Designing a minibinder for a Povalibacter repeat protein

The binder covers a surface of strands and neighbouring loops on a putative repeat protein (TIGR01451 family) from Povalibacter. The target sequence may be one domain of that protein.

Target sequence: MKSRATSDERRAVSQKGLMAAVTLGLCLSASARAQNCIELTTTAESEQQYVNEQGKKATRLVPLDKPVPGSEVVWTITAKNTCAKAVEHVVIANPVPEHMTYVASSAMGTGTDITYSVDGKEFKAAAALTSTHDGAVQPAKPDEYRAVRWSYAASFAPGSTAFVRYRARVD

Starting binder, 74 residues: MKKKIFELDINLEDLSDEEIEKVVKKIEKAIKKNPGIFMGPLLSEEDPPKNYEFRVDSKKDLEFLRRELKKILQ

The two are predicted to dock like this:
Amino acid sequence: MKSRATSDERRAVSQKGLMAAVTLGLCLSASARAQNCIELTTTAESEQQYVNEQGKKATRLVPLDKPVPGSEVVWTITAKNTCAKAVEHVVIANPVPEHMTYVASSAMGTGTDITYSVDGKEFKAAAALTSTHDGAVQPAKPDEYRAVRWSYAASFAPGSTAFVRYRARVD
Amino acid sequence: MKKKIFELDINLEDLSDEEIEKVVKKIEKAIKKNPGIFMGPLLSEEDPPKNYEFRVDSKKDLEFLRRELKKILQ
Repeated sequence: MKSRATSDERRAVSQKGLMAAVTLGLCLSASARAQNCIELTTTAESEQQYVNEQGKKATRLVPLDKPVPGSEVVWTITAKNTCAKAVEHVVIANPVPEHMTYVASSAMGTGTDITYSVDGKEFKAAAALTSTHDGAVQPAKPDEYRAVRWSYAASFAPGSTAFVRYRARVD
Repeated sequence: MKKKIFELDINLEDLSDEEIEKVVKKIEKAIKKNPGIFMGPLLSEEDPPKNYEFRVDSKKDLEFLRRELKKILQ
């Protein structure tokens, strides 16, 4: 599971266009990181039912342990601005892991606009996203989504942290 | 610096579905401009979800959230 975010404090429109305002390199892109100060942490969690202090059933999130087909995983990406300056136009993109299926309507993040991709390349709002089946273009179903992207309008102040989340099910 | 992530849960089981929807919308509006306050449902297969967890990046924002929740849930 890999997350990307990039910071571009000086250029709102980079040579890679507006969509790539901020991308943080991950292990698959083991290239040296130039001056990117947005730190991403991705966590995998699952819901656990337990009995609380009042003797009632309750639910909490716990670290993922030994998932099986059908398990629902909660992916949370934490973005921290470690720069001394505010960062504008932060974008977080995260692939839906291989052998997992996106859970419809599960992506969320306070203050974000959320877009999706079926091929990991083009991102659109759910209402505008299409896929091709047997030569016919049709609306994409949520179970076809292969990546989720969160875009922030507000600037990230130095030292601040933001959170985004989605759920996926193990195939 | 040490982690500043605070966690808080609320349970809305005593509210009607319509009241839950109204409460959740009020909370979303109150936190909308602060990405350091996150709200997400637990047991998301419930419709509407009745349990929500929050993650908050500072004590100041946690105090703000608690005040807003008290106002919204009273």

The covered surface includes the target's hydrophobic L61, M108 and F163, its acidic E45, E47 and E72, and its basic R165, R167 and R169. All structures and outcomes here come from a computer model and have not been checked by experiment. Every swap is in the binder, and each variant is made from and compared with the running best, initially the starting design.

1. Q: What does F38Y, in the binder's second strand, do to predicted binding? A: It reduces it greatly. F38 lies against target M108, G109, F163 and R165, whereas tyrosine keeps only F163 and R165. New contacts elsewhere, from binder I31 and M39 to target T110 and from binder P35 to target F156, do not compensate. Tyrosine differs only by a hydroxyl, so this site probably has little tolerance for the added length or polarity.

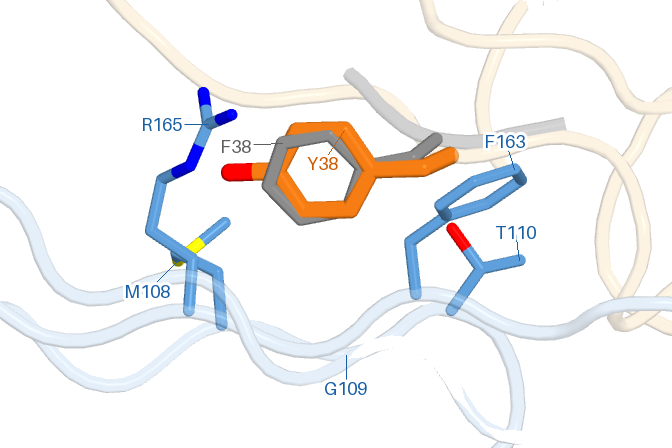
F38Y near target M108, G109, T110, F163 and R165, with the old side chain gray, the new one orange and target residues blue. Each close-up shows one of several predicted models, with close polar atoms joined by dashes; the discussion ignores those that don't recur across predictions.

2. Q: How does L42H+L43K+E45Y, in the loop after that strand, fare? A: Computed binding goes down sharply. L42 rests on target T59 and L61, which histidine only grazes. K43 keeps the backbone hydrogen bond to target E47 and forms a salt bridge with target E72, but leaves target T59 and approaches the like-charged target R169. Y45 removes a possible repulsion from target E72 yet makes little contact. The binder also shifts, and its F38 loses target G109, so no single swap can be blamed.

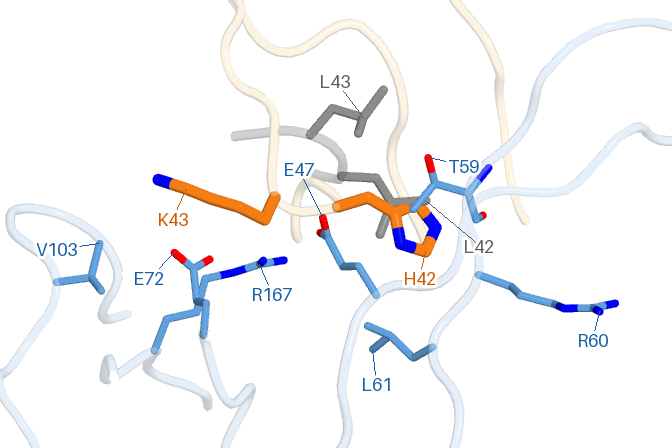
L42H+L43K with target E47, T59, L61, E72 and R167.

3. Q: What follows from F38I+L43E+V56L, spanning the second strand, the loop and the third strand? A: Predicted binding is much reduced. I38 touches target M108, F163 and V164 but lacks the ring's contacts with G109 and R165. E43 loses the backbone bond to target E47 and its hold on target T59, while position 56 only brushes target F163 with either side chain. The binder moves, and its D57 loses a hydrogen bond to target T161. Removing the ring and placing an acid near target E47 are both plausible costs, but neither is isolated.

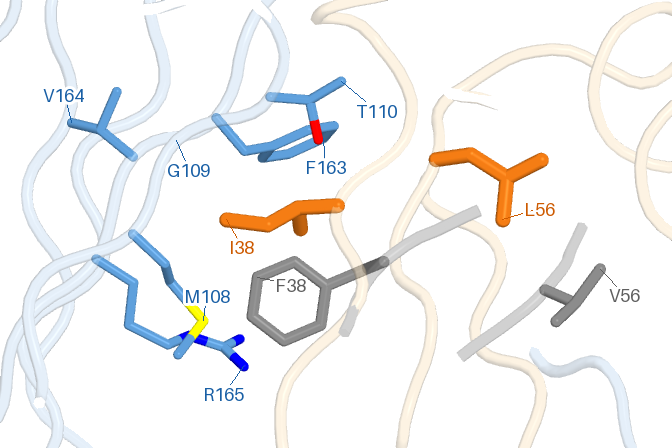
F38I+V56L with target M108, G109, F163, V164 and R165.

4. Q: What is the effect of R55G in the third strand? A: Computed binding falls steeply, and the model can no longer place the binder reliably. R55 forms a salt bridge with target E45 and lies against target F163, which apparently outweighs its closeness to the positive target R165. Glycine supplies neither interaction, and its flexibility may also weaken the strand.

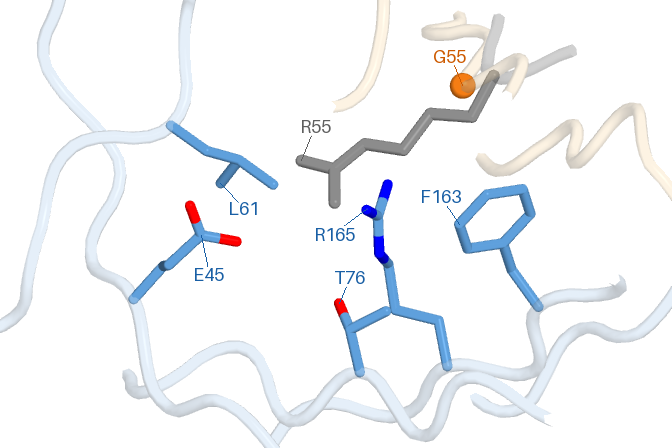
R55G with target E45, L61, T76, F163 and R165.

5. Q: How does the model respond to P41I in the second strand? A: With a large reduction in predicted binding and no dependable bound arrangement. P41 sits against target M108 while its backbone hydrogen-bonds to target R167. Isoleucine is also hydrophobic, so the likely loss is proline's compact shape or its restraint on the backbone.

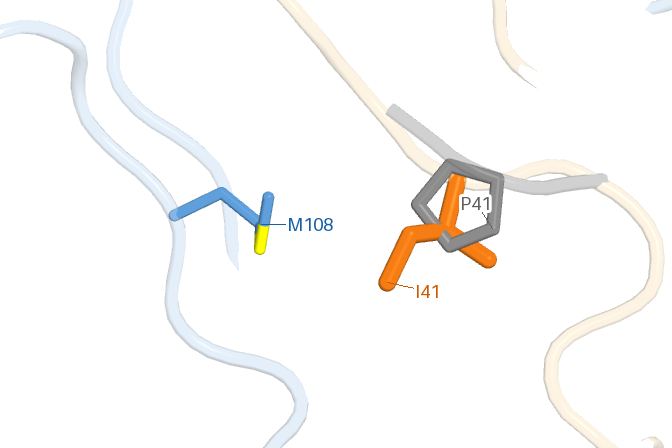
P41I beside target M108.

6. Q: What happens with I5L+I31V+L42F, which changes two loops and the first helix? A: Computed binding goes far down. In the running best, I5 contacts target F163, I31 lightly touches target T110, and L42 covers target T59 and L61. The variant has no trustworthy placement, so its contacts cannot be read. All these swaps retain hydrophobic character, which suggests that shape matters too, though it is unclear at which position.

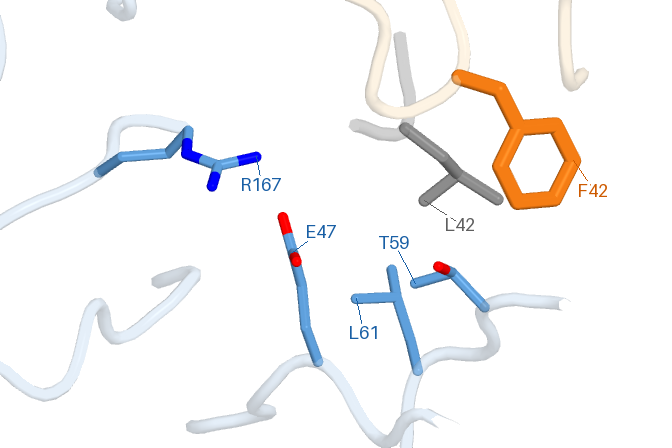
L42F with target E47, T59, L61 and R167.

7. Q: What does D57N do in the loop after the third strand? A: Predicted binding is reduced. D57 hydrogen-bonds to the backbone of target T161 and rests against target T161 and F163. Asparagine keeps the T161 contacts and adds another hydrogen bond there, but loses F163. That loss or the missing negative charge may be responsible; the contacts do not settle which.

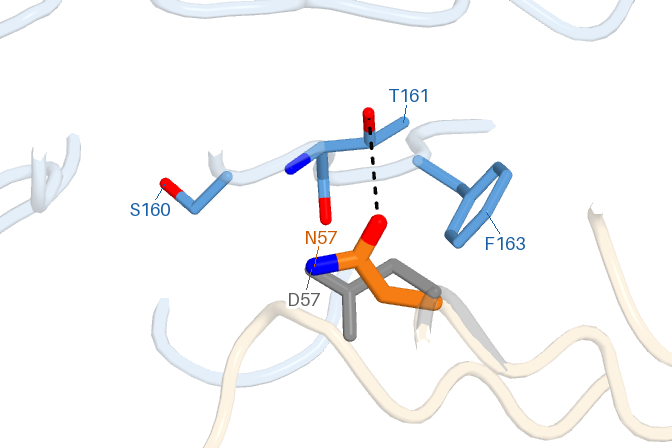
D57N with target S160, T161 and F163.

8. Q: What does N51E do in the third strand? A: Predicted binding is improved, and this variant becomes the running best. N51 has no lasting contact with the target. With a shift in the binder's position, glutamate reaches target T59, lies against it and hydrogen-bonds to both its backbone and its side chain. The longer reach and the carboxylate's ability to accept hydrogen bonds probably explain the gain.

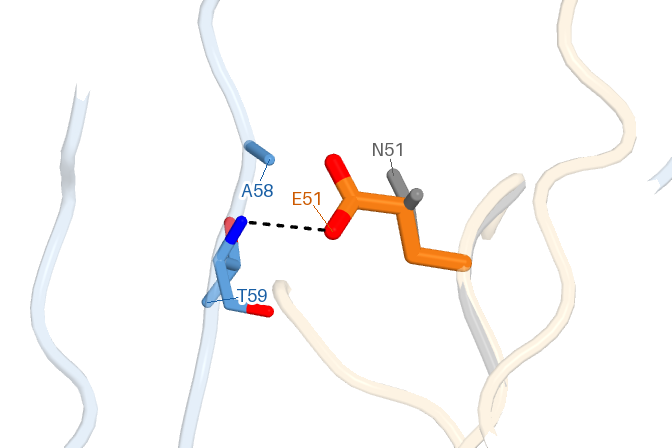
N51E with target A58 and T59, the old binder overlaid on the new pose.

9. Q: How does K32R+P41I+L42I, in the first helix, second strand and following loop, compare? A: Computed binding drops heavily, leaving the binder's placement uncertain. Beforehand, K32 only skims target T110 and G111, P41 engages target M108 and R167, and L42 meets target T59 and L61. P41I alone caused a similar drop in variant 5 and could account for this one, so little is learned about the other swaps.

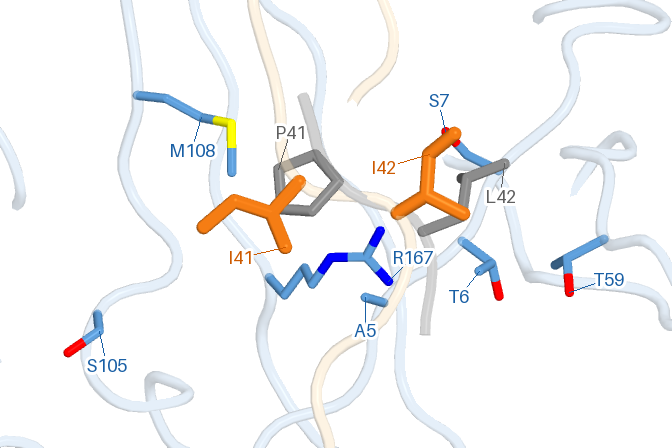
P41I+L42I with target residues including T59, S105, M108 and R167.

10. Q: What comes of N11L+L73D+Q74Y, in the first strand and at the binder's C-terminal end? A: Computed binding goes down. None of the original residues contacts the target consistently. In a shifted pose, L11 brushes target R4, A5, T6 and K56, while D73 and Y74 graze the target's N-terminus. These faint contacts do not explain the decline, though an acid replacing leucine might unsettle the binder's second helix.

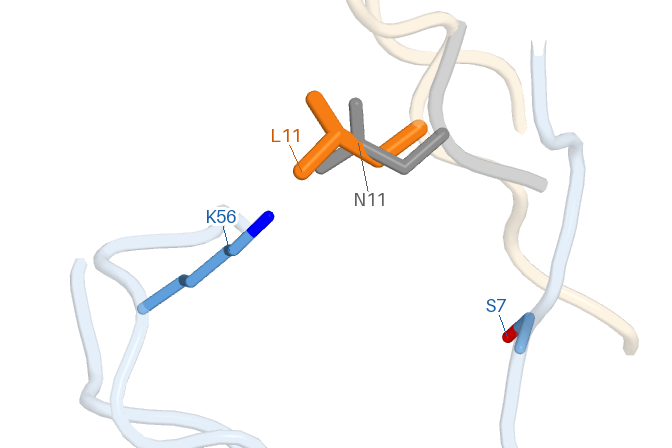
N11L with target S7 and K56.

11. Q: What is the result of E7I+G40S+S44I, in the first strand, second strand and following loop? A: Computed binding goes up, and all three swaps join N51E in the running best. Position 7 has no regular target contact before or after. G40 hardly meets target M108, but serine rests on target M108 and R165 and hydrogen-bonds to the latter. S44 only skims target E72 and R167, whereas isoleucine settles against target S106 and R167. As the binder shifts, its F38 gains target V164 and its D57 loses target F163. Closer packing is a plausible cause, but this variant cannot divide the credit.

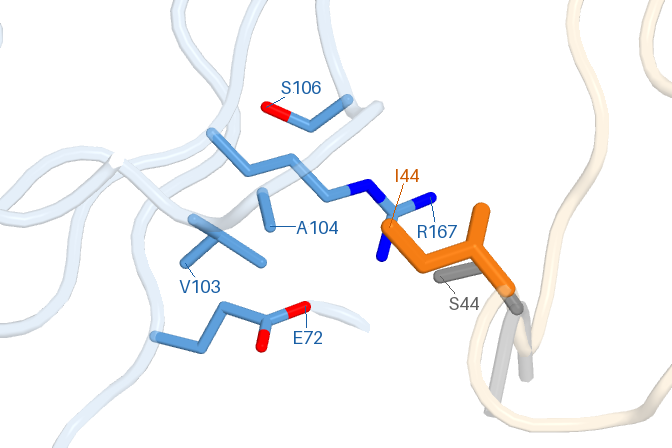
S44I with target E72, V103, A104, S106 and R167.

12. Q: What happens when I44S returns that loop position to serine? A: Predicted binding is reduced, so I44 stays. Serine still touches target R167 but loses target S106. This single swap shows that isoleucine contributes, probably because its larger nonpolar side chain spans the space between S106 and the hydrocarbon part of R167.

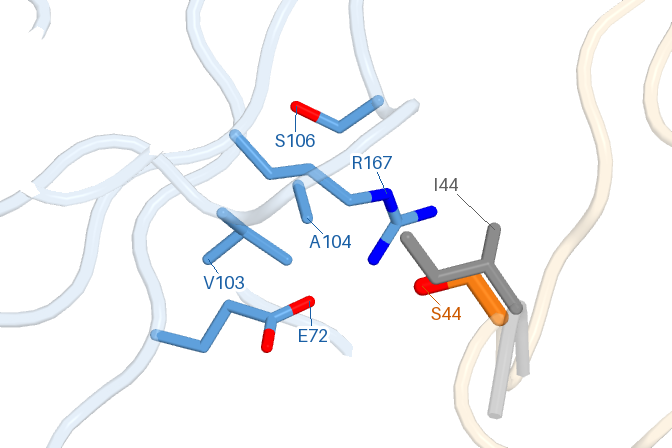
I44S with target E72, V103, A104, S106 and R167.

13. Q: What does the loop swap L42H do on its own? A: Predicted binding is essentially unchanged, and L42 is kept. Histidine lies against target T59 and L61 much as leucine does, so its ring seems able to cover the same patch. The decline in variant 2 may therefore reflect the other swaps or their combination, although the running best has changed since then.

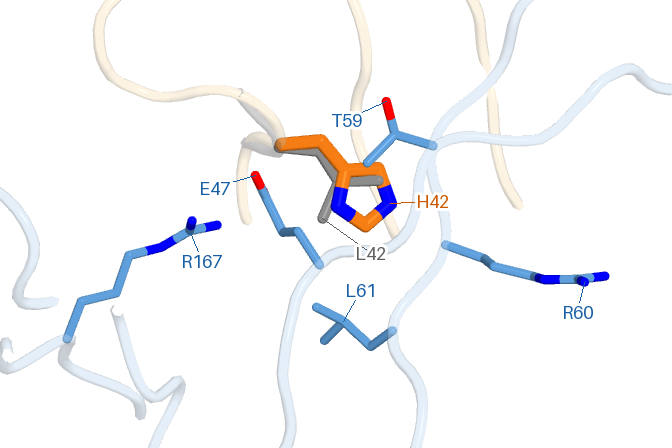
L42H with target E47, T59, R60, L61 and R167.

14. Q: How does S40N+L43Y+E51K, across the second strand, loop and third strand, perform? A: Computed binding goes down a long way, and no reliable complex emerges. In the running best, S40 fits against target M108 and R165, L43 contacts target E47 and T59, and E51 hydrogen-bonds to target T59. Lysine cannot accept hydrogen bonds as glutamate does, and the larger residues at 40 and 43 may crowd the interface. Any of these could contribute.

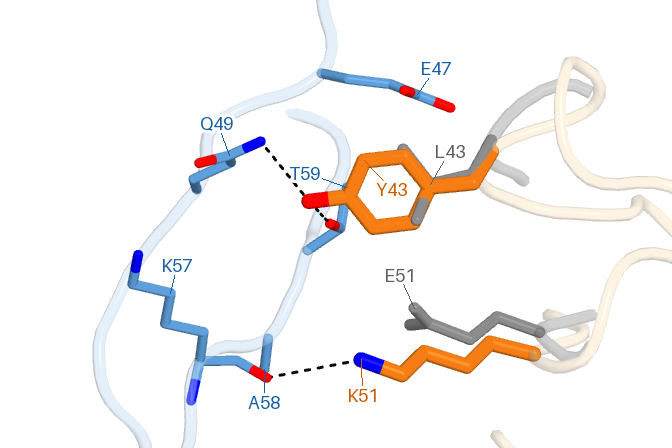
L43Y+E51K with target E47, Q49, K57, A58 and T59.

15. Q: What does S40A do in the second strand? A: It leaves predicted binding about the same, and S40 is retained. Alanine still sits against target M108 and R165 but cannot make serine's hydrogen bond to R165. That bond therefore appears dispensable, with a small side chain being enough here.

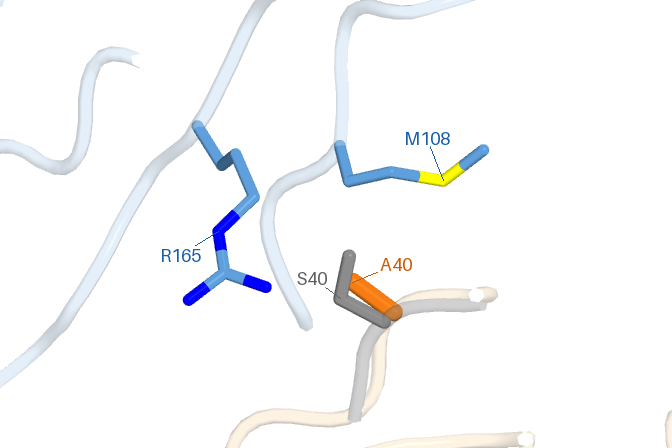
S40A with target M108 and R165.

The overall best is variant 11, which carries E7I+G40S+S44I+N51E. Its predicted binding is greatly improved over the start, and the model is confident in its interface.

Final binder: MKKKIFILDINLEDLSDEEIEKVVKKIEKAIKKNPGIFMSPLLIEEDPPKEYEFRVDSKKDLEFLRRELKKILQ

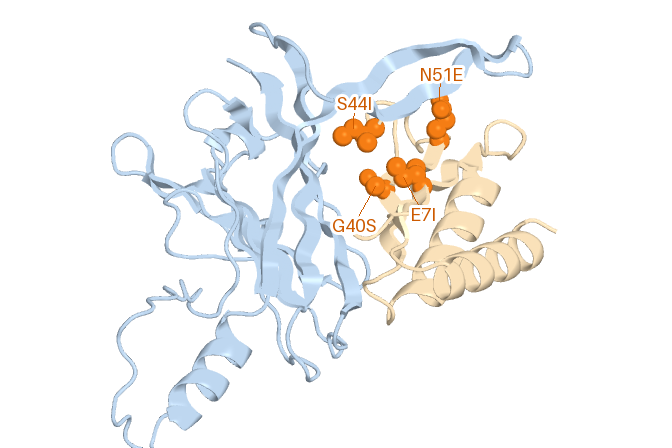
The final complex, with the target pale blue, the binder pale orange and side chains that differ from the start as orange spheres.

For this target, the predictions favor a binder whose second strand and following loop make backbone hydrogen bonds to target T110, R167 and E47. Along that stretch, they favor phenylalanine at binder position 38 against target M108, G109 and F163, a small serine or alanine at 40, and proline at 41. Leucine and histidine both suit 42, over target T59 and L61, while isoleucine is preferred to serine at 44, against target S106 and R167. Leucine is the cautious choice at 43, where replacements appear only in combinations with reduced predicted binding.

In and just after the third strand, the model favors charged binder residues: glutamate at 51 to hydrogen-bond with target T59, arginine at 55 to pair with target E45, and aspartate at 57 beside target T161. The swaps to avoid, each predicted to reduce binding on its own, are F38Y, P41I, I44S, R55G and D57N.